# Side-chain replacements in a nanobody against a Smg homolog

The nanobody in this study covers a largely helical surface of a protein Smg homolog from Gammaproteobacteria. Exposed aromatic and aliphatic side chains lie among charged ones there, and loops border the site.

Target sequence: MYTVEEYRKIDTAGQGFLMFLEQINVLDATTREMVIDRVMDLDAASISLEDLKWVVLMVLFNVPGKETAYAQMEDLIFDEVDGPLH

Starting nanobody: QVQLVESGGGSVQAGGSLRLSCAASGSIRSIDSVGWYRQAPGKQRELVAAIRNNGIGFYADFVKGRFTISRDNAKNTVYLQMNSLKPEDTAVYYCKAKIELWGYPGTYYSYWGQGTQVTVSS

Modelled complex:
């Protein structure tokens, strides 16, 4: 599934996170591959798990019919916690 | 006590440029990420671009190549440079930031700005 270059850029934690998202139907095989492609297009030697979450969010935004998955990812990024003075 | 203030909006002709700013003030220890969103009348709010604390920018497909997101950590400010503007870019633009406060280290909170209007005439 992953090439040598993909393994370099997406570490084991990131790969496990993508697998988890697919298991809970946030991603499917098509959108998972779109996420990997977008990661490989980034001008960085490797990316963090938090960077990966933003890539997933951007991919899901661009795919029709993925509005629920998009909302789930947005919640994961922002942790649902408003500031103390909200 | 944290405030996000957007500025730089206004009216321009199609093909023009604007630079939006999202300035954060208050007892800020760090800013993890900032997203720019927009909402046109009668439409749902949509994500435009985001930037992480490491400087990596992320863009929606519809704006990639025309907009550039950047940050100035010394000023706690994030910028959205918008070039080649089109009438369909007309919207209120909001920033949303994930911020760590000095009084609450290790915890990040979400804040919205009030929005700035961008109007692009044909």

Residues are numbered sequentially along each chain, without an antibody numbering scheme. All structures, and all verdicts on whether binding rises, falls or holds, come from computation rather than measurement.

At the outset, the binder's CDR2 lies across the target's D51, W54, V55 and M58. Framework residues meet the target's R38 and F61, while CDR3 reaches its F78 and the V81–P84 stretch. Each design is made from, and compared with, the best so far, called the incumbent.

## Design 1: F58->I

F58->I, in CDR2, is predicted to diminish binding sharply. The binder's F58 rests on the target's D51, W54, V55 and M58; with isoleucine, no reliable pose emerges. The smaller side chain may underfill the patch in this background. The starting nanobody remains the incumbent.

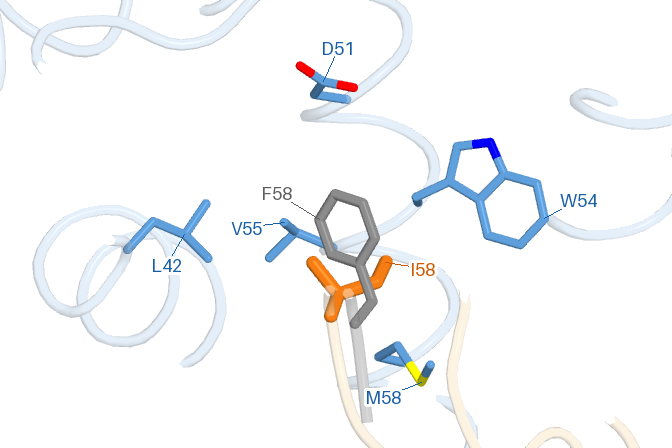
F58->I, with the old side chain gray, the new one orange, and target L42, D51, W54, V55 and M58 blue. Dashes in these pictures mark polar contacts in a single prediction; the text follows the consensus of the predictions, so the two can differ.

## Design 2: D32->E, A50->V and F58->I

Combining D32->E in CDR1 with A50->V and F58->I in CDR2 is predicted to boost binding. The binder's E32 hydrogen-bonds to the target's W54, where aspartate had no steady contact, and V50 packs on that tryptophan as alanine did. I58 keeps the target's W54, V55 and M58 but exchanges D51 for L42. Binder Y37, R45 and L47 take over from E46 and A60 against the target's F61, and Y37 loses its hydrogen bond to target E74.

Isoleucine evidently depends on its neighbors. The extra bulk of valine may compensate for the missing ring, although the two accompanying replacements cannot be separated. All three enter the new incumbent.

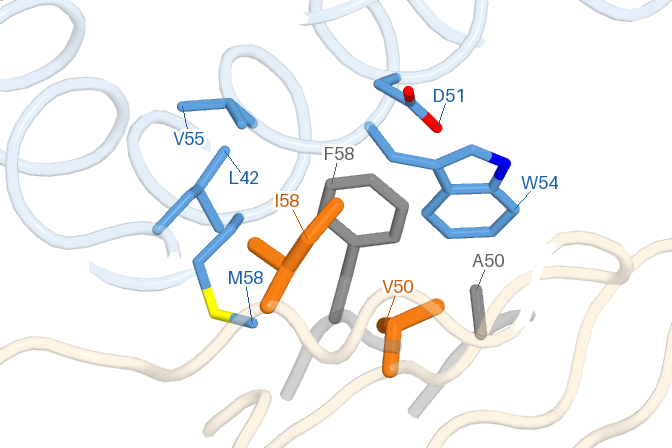
F58->I and A50->V beside target L42, D51, W54, V55 and M58.

## Design 3: G57->A

G57->A, in CDR2, is predicted to be very damaging. Both residues merely graze the target's L42, but binder Y37, R45 and L47 now leave the target's F61, and binder E32 nears the like-charged target E50. Glycine may permit a backbone shape or close fit that even a methyl group disturbs. It is retained.

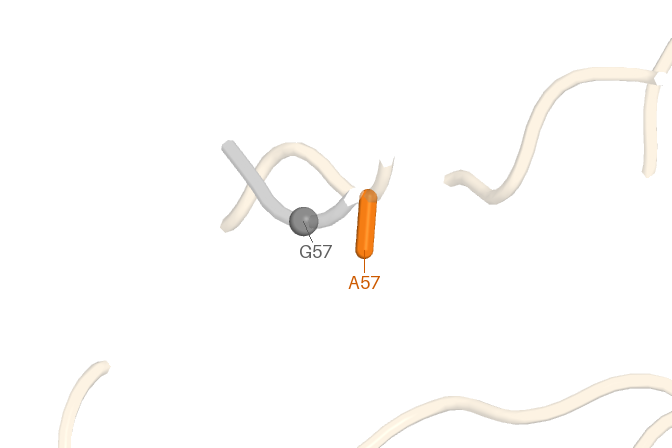
G57->A, with no target residue near enough to be drawn.

## Design 4: N54->S, I58->F and W102->I

Together, N54->S and I58->F in CDR2 and W102->I in CDR3 are predicted to be very harmful. In the incumbent, N54 hydrogen-bonds to the target's D51, I58 sits on its hydrophobic patch, and W102 makes no steady contact. The variant has no dependable pose, so no single replacement can be blamed, and all are discarded.

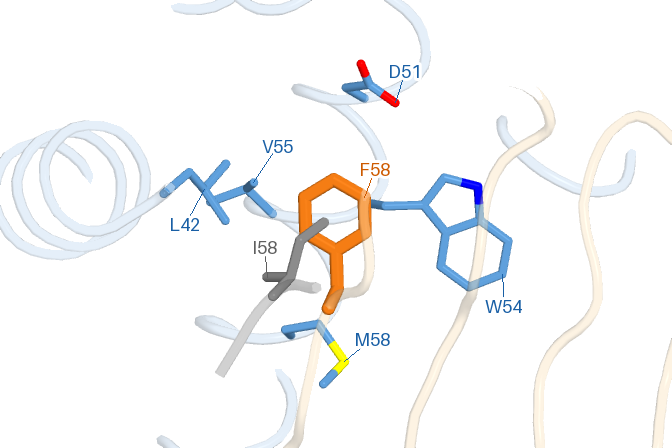
I58->F beside target L42, D51, W54, V55 and M58.

## Design 5: I58->L

A large loss of binding is predicted for I58->L. Leucine touches the same target residues as isoleucine: L42, W54, V55 and M58. However, binder Y37 and R45 slip off the target's F61, and binder L47 loses its backbone hydrogen bond to target N62. Since these side chains are isomers, the position of the branch probably affects how the whole nanobody sits. Isoleucine stays.

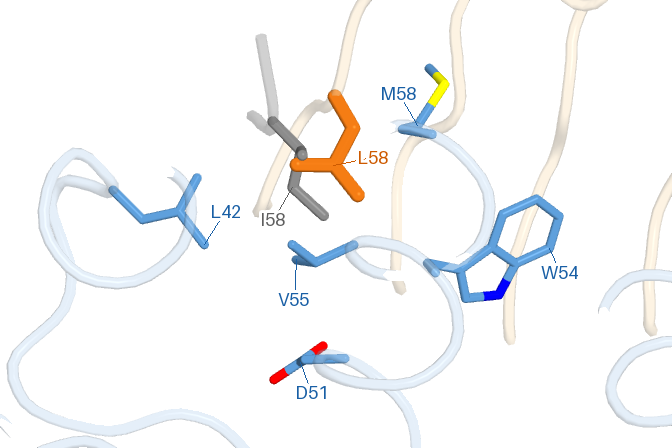
I58->L among target L42, D51, W54, V55 and M58.

## Design 6: K96->D

K96->D, at the base of CDR3, is predicted to be advantageous. The lysine forms a salt bridge with the target's E74, whereas aspartate has no steady partner, and binder K98 also stops packing on target F78. These losses do not explain the gain, but they suggest the salt bridge is dispensable. D96 joins the incumbent.

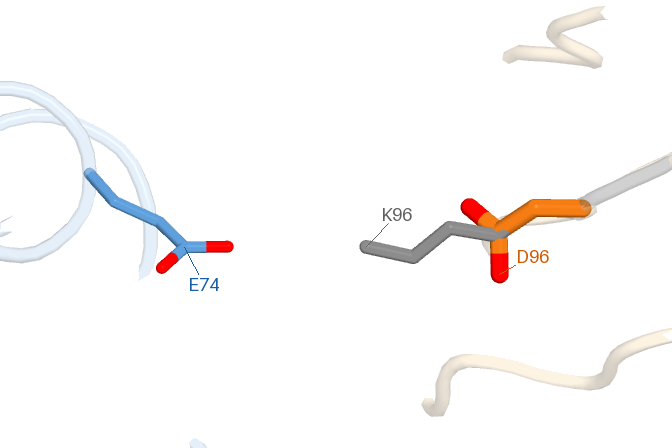
K96->D near target E74.

## Design 7: N54->D

N54->D is predicted to diminish binding greatly. The binder's asparagine hydrogen-bonds to the target's D51, and the aspartate variant finds no convincing pose. Although almost identical in shape, aspartate would bring one negative charge up to another, making repulsion a likely cause. The incumbent stands.

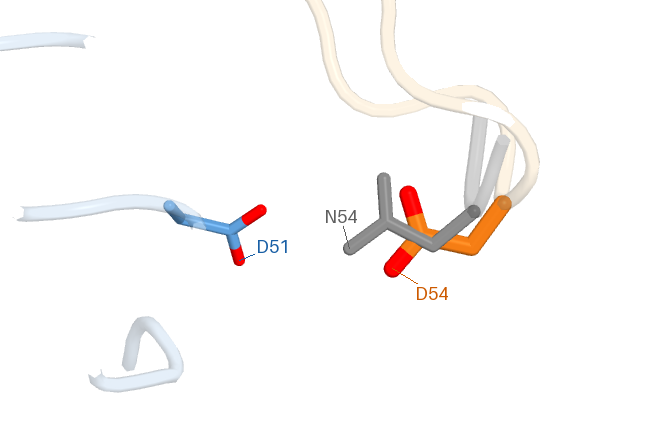
N54->D near target D51, with the variant laid onto the earlier pose.

## Design 8: I58->P, Y59->F and Y104->L

The set of I58->P and Y59->F in CDR2 and Y104->L in CDR3 is predicted to be severely damaging. Before the change, I58 is well packed, Y59 only brushes the target's R38 and M58, and Y104 has no steady contact. Afterward, no pose can be trusted. Proline could distort the strand at position 58, though its effect is not isolated. None is kept.

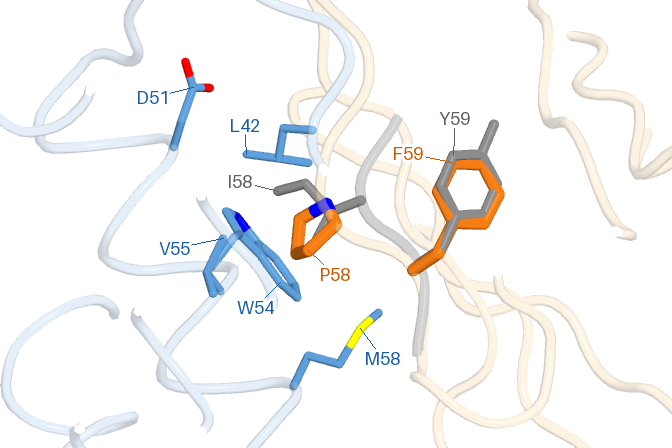
I58->P and Y59->F on the earlier pose, with target L42, D51, W54, V55 and M58.

## Design 9: G57->Y, Y108->R and Y111->R

Pairing G57->Y with the CDR3 replacements Y108->R and Y111->R is predicted to be highly harmful. Both original tyrosines hardly touch the target, whereas R108 forms a salt bridge with its D82 and R111 hydrogen-bonds to and packs on its H86. Y57, like glycine, just skims target L42. Yet the pose shifts: binder I58 leaves target L42, and binder L47 loses its bond to target N62. Removing G57 may again be responsible, and the new polar contacts do not rescue the design. The incumbent is unchanged.

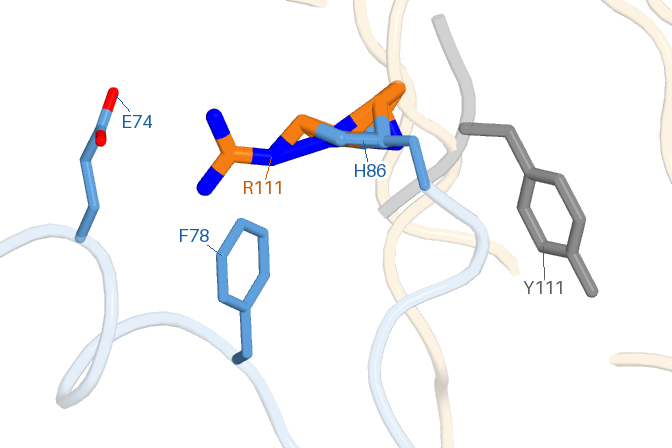
Y111->R with target E74, F78 and H86, the old binder laid onto the new pose.

## Design 10: I58->S

I58->S is predicted to be strongly damaging. Of the target's L42, W54, V55 and M58, serine still reaches only M58. A small polar side chain presumably leaves too much of this greasy surface uncovered, and the replacement is dropped.

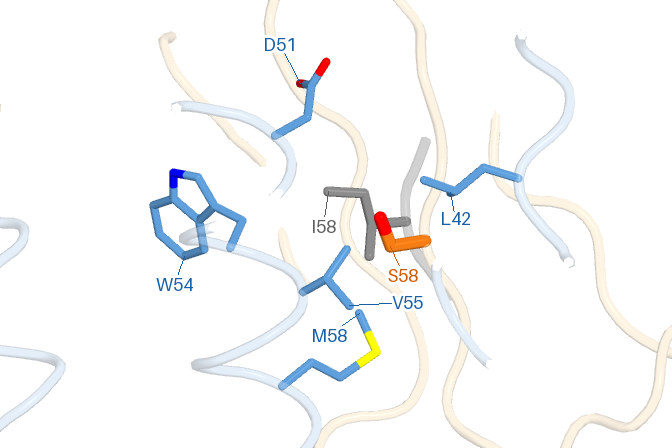
I58->S facing target L42, D51, W54, V55 and M58.

## Design 11: R52->Y

With R52->Y in CDR2, predicted binding falls steeply. The arginine packs along the target's E50, D51 and W54 and forms a salt bridge with D51; tyrosine yields no credible pose. A long, positively charged side chain appears well matched to acids beside an aromatic ring, so R52 remains.

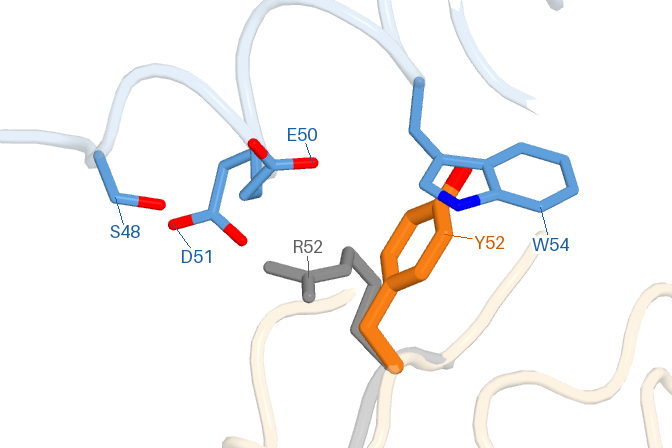
R52->Y on the earlier pose, with target S48, E50, D51 and W54.

## Design 12: N54->Y

N54->Y is predicted to be helpful. The hydrogen bond to the target's D51 disappears, and tyrosine makes no steady contact of its own. Instead, binder I56 gains a backbone hydrogen bond to D51 and packs on target L42, while I58 moves from L42 to D51. Binder R52 loses its packing on D51 but keeps the salt bridge, and binder K98 leaves target W54.

The benefit seems to come from a resettling of CDR2. It also suggests that design 7 suffers from the added charge more than from losing asparagine's bond. Y54 is carried into the incumbent.

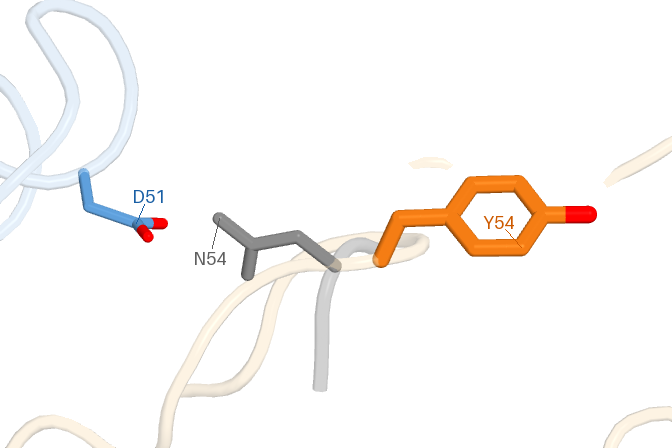
N54->Y near target D51.

## Design 13: T107->L

T107->L, in CDR3, is predicted to be harmless, leaving binding about the same. Threonine packs on the target's G83, while leucine has no steady contact, so this loop contact probably contributes little. With no gain, the incumbent keeps threonine.

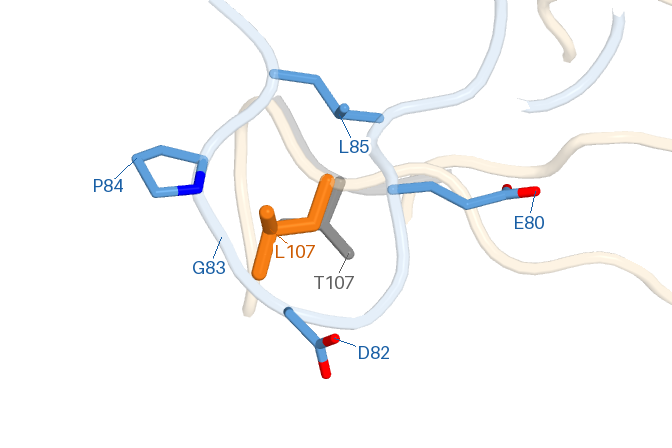
T107->L beside target E80, D82, G83, P84 and L85.

## Design 14: V50->A, I58->Y and T107->V

V50->A, I58->Y and T107->V are jointly predicted to diminish binding substantially. Alanine still touches the target's W54, but V107 loses target G83, and Y58 trades the target's D51 and V55 for R38 and W54 while keeping M58. The pose shifts, breaking binder I56's backbone bond to D51 and binder R45's contact with target F61. Given design 13, the changes at 50 and 58 are the likelier causes. All three are set aside.

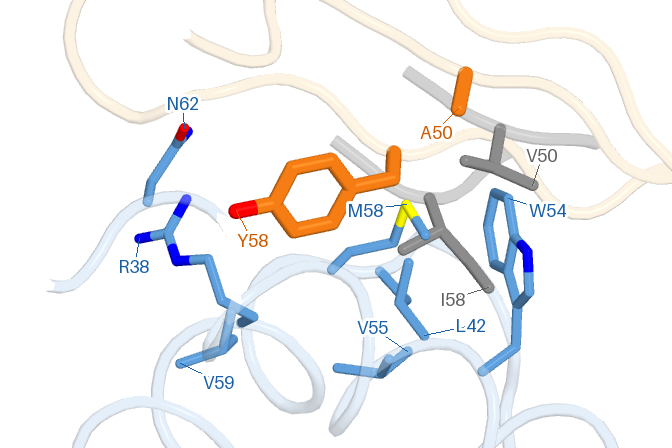
I58->Y and V50->A with target R38, L42, W54, V55, M58, V59 and N62.

## Design 15: I56->E, Y108->T and Y109->N

Making I56->E in CDR2 along with Y108->T and Y109->N in CDR3 is predicted to be very harmful. In the incumbent, I56 packs on the target's L42 and A44, Y108 lightly touches its V81–L85 stretch, and Y109 rests on its P84. The variant has no reliable pose. Glutamate would put a charge on a hydrophobic spot flanked by aspartates, but the lost tyrosines may matter too. The incumbent holds.

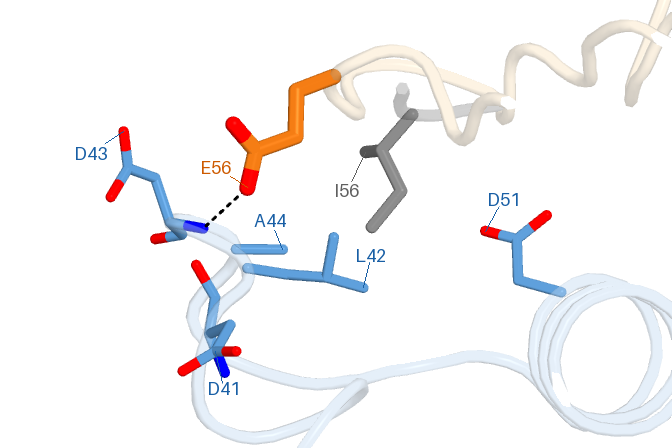
I56->E near target D41, L42, D43, A44 and D51.

## Design 16: S33->R

S33->R, in CDR1, is predicted to be damaging, though not drastically. Arginine packs on the target's W54 as serine does, and gains no salt bridge. Binder I58 loses target D51, while binder Y109 gains target G83. The longer side chain may crowd the tryptophan, and serine is kept.

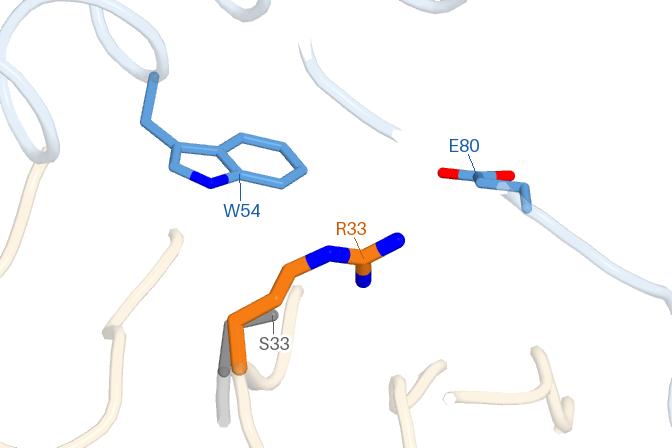
S33->R with target W54 and E80.

## Design 17: I58->F

Restoring the original residue by I58->F is predicted to diminish binding severely. The ring keeps the target's D51 and V55 and reaches its L42 and I47, but leaves its M58, and binder I56 loses the backbone bond to D51. Phenylalanine serves in the starting nanobody, yet seems too bulky for the remodeled surroundings. The incumbent keeps isoleucine.

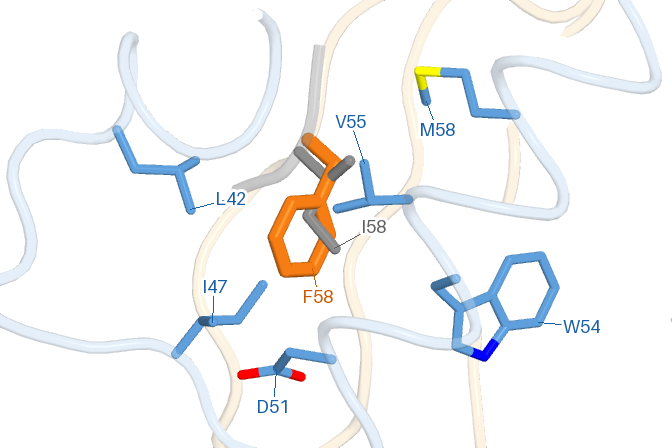
I58->F among target L42, I47, D51, W54, V55 and M58.

## The resulting nanobody

Design 12 is the best overall. It carries D32->E, A50->V, N54->Y, F58->I and K96->D, has a confidently modeled interface, and is predicted to bind far better than the starting nanobody.

Final sequence: QVQLVESGGGSVQAGGSLRLSCAASGSIRSIESVGWYRQAPGKQRELVAVIRNYGIGIYADFVKGRFTISRDNAKNTVYLQMNSLKPEDTAVYYCDAKIELWGYPGTYYSYWGQGTQVTVSS

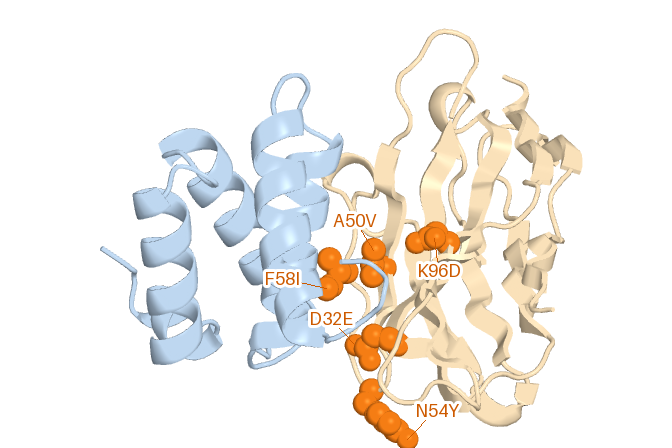
The final complex, with the target pale blue, the binder pale orange, and side chains that differ from the start as orange spheres.

## What this target wants from a binder

The predictions favor a close hydrophobic fit over the target's W54, V55 and M58. Binder S33 and V50 lie against W54, and I58 covers V55 and M58. Once E32 and V50 are present, isoleucine is preferred at 58 over its isomer, a small polar residue or an aromatic ring.

Around this core, the favored binder offers the target's D51 a positive charge from R52 and a backbone hydrogen bond from I56, whose aliphatic side chain covers target L42 and A44. Position 57 does best as glycine, 54 as tyrosine and 96 as aspartate, apparently for indirect reasons. In the framework, Y37, R45 and L47 pack on the target's F61, and D61 pairs with its R38. CDR3 rests on the target's G83–L85 loop, where binder position 107 tolerates leucine.

The predictions argue against an acid at binder position 54, loss of the arginine at 52, a side chain at 57 and a long residue at 33. They also give no reason to pursue peripheral salt bridges at the cost of the fit in CDR2.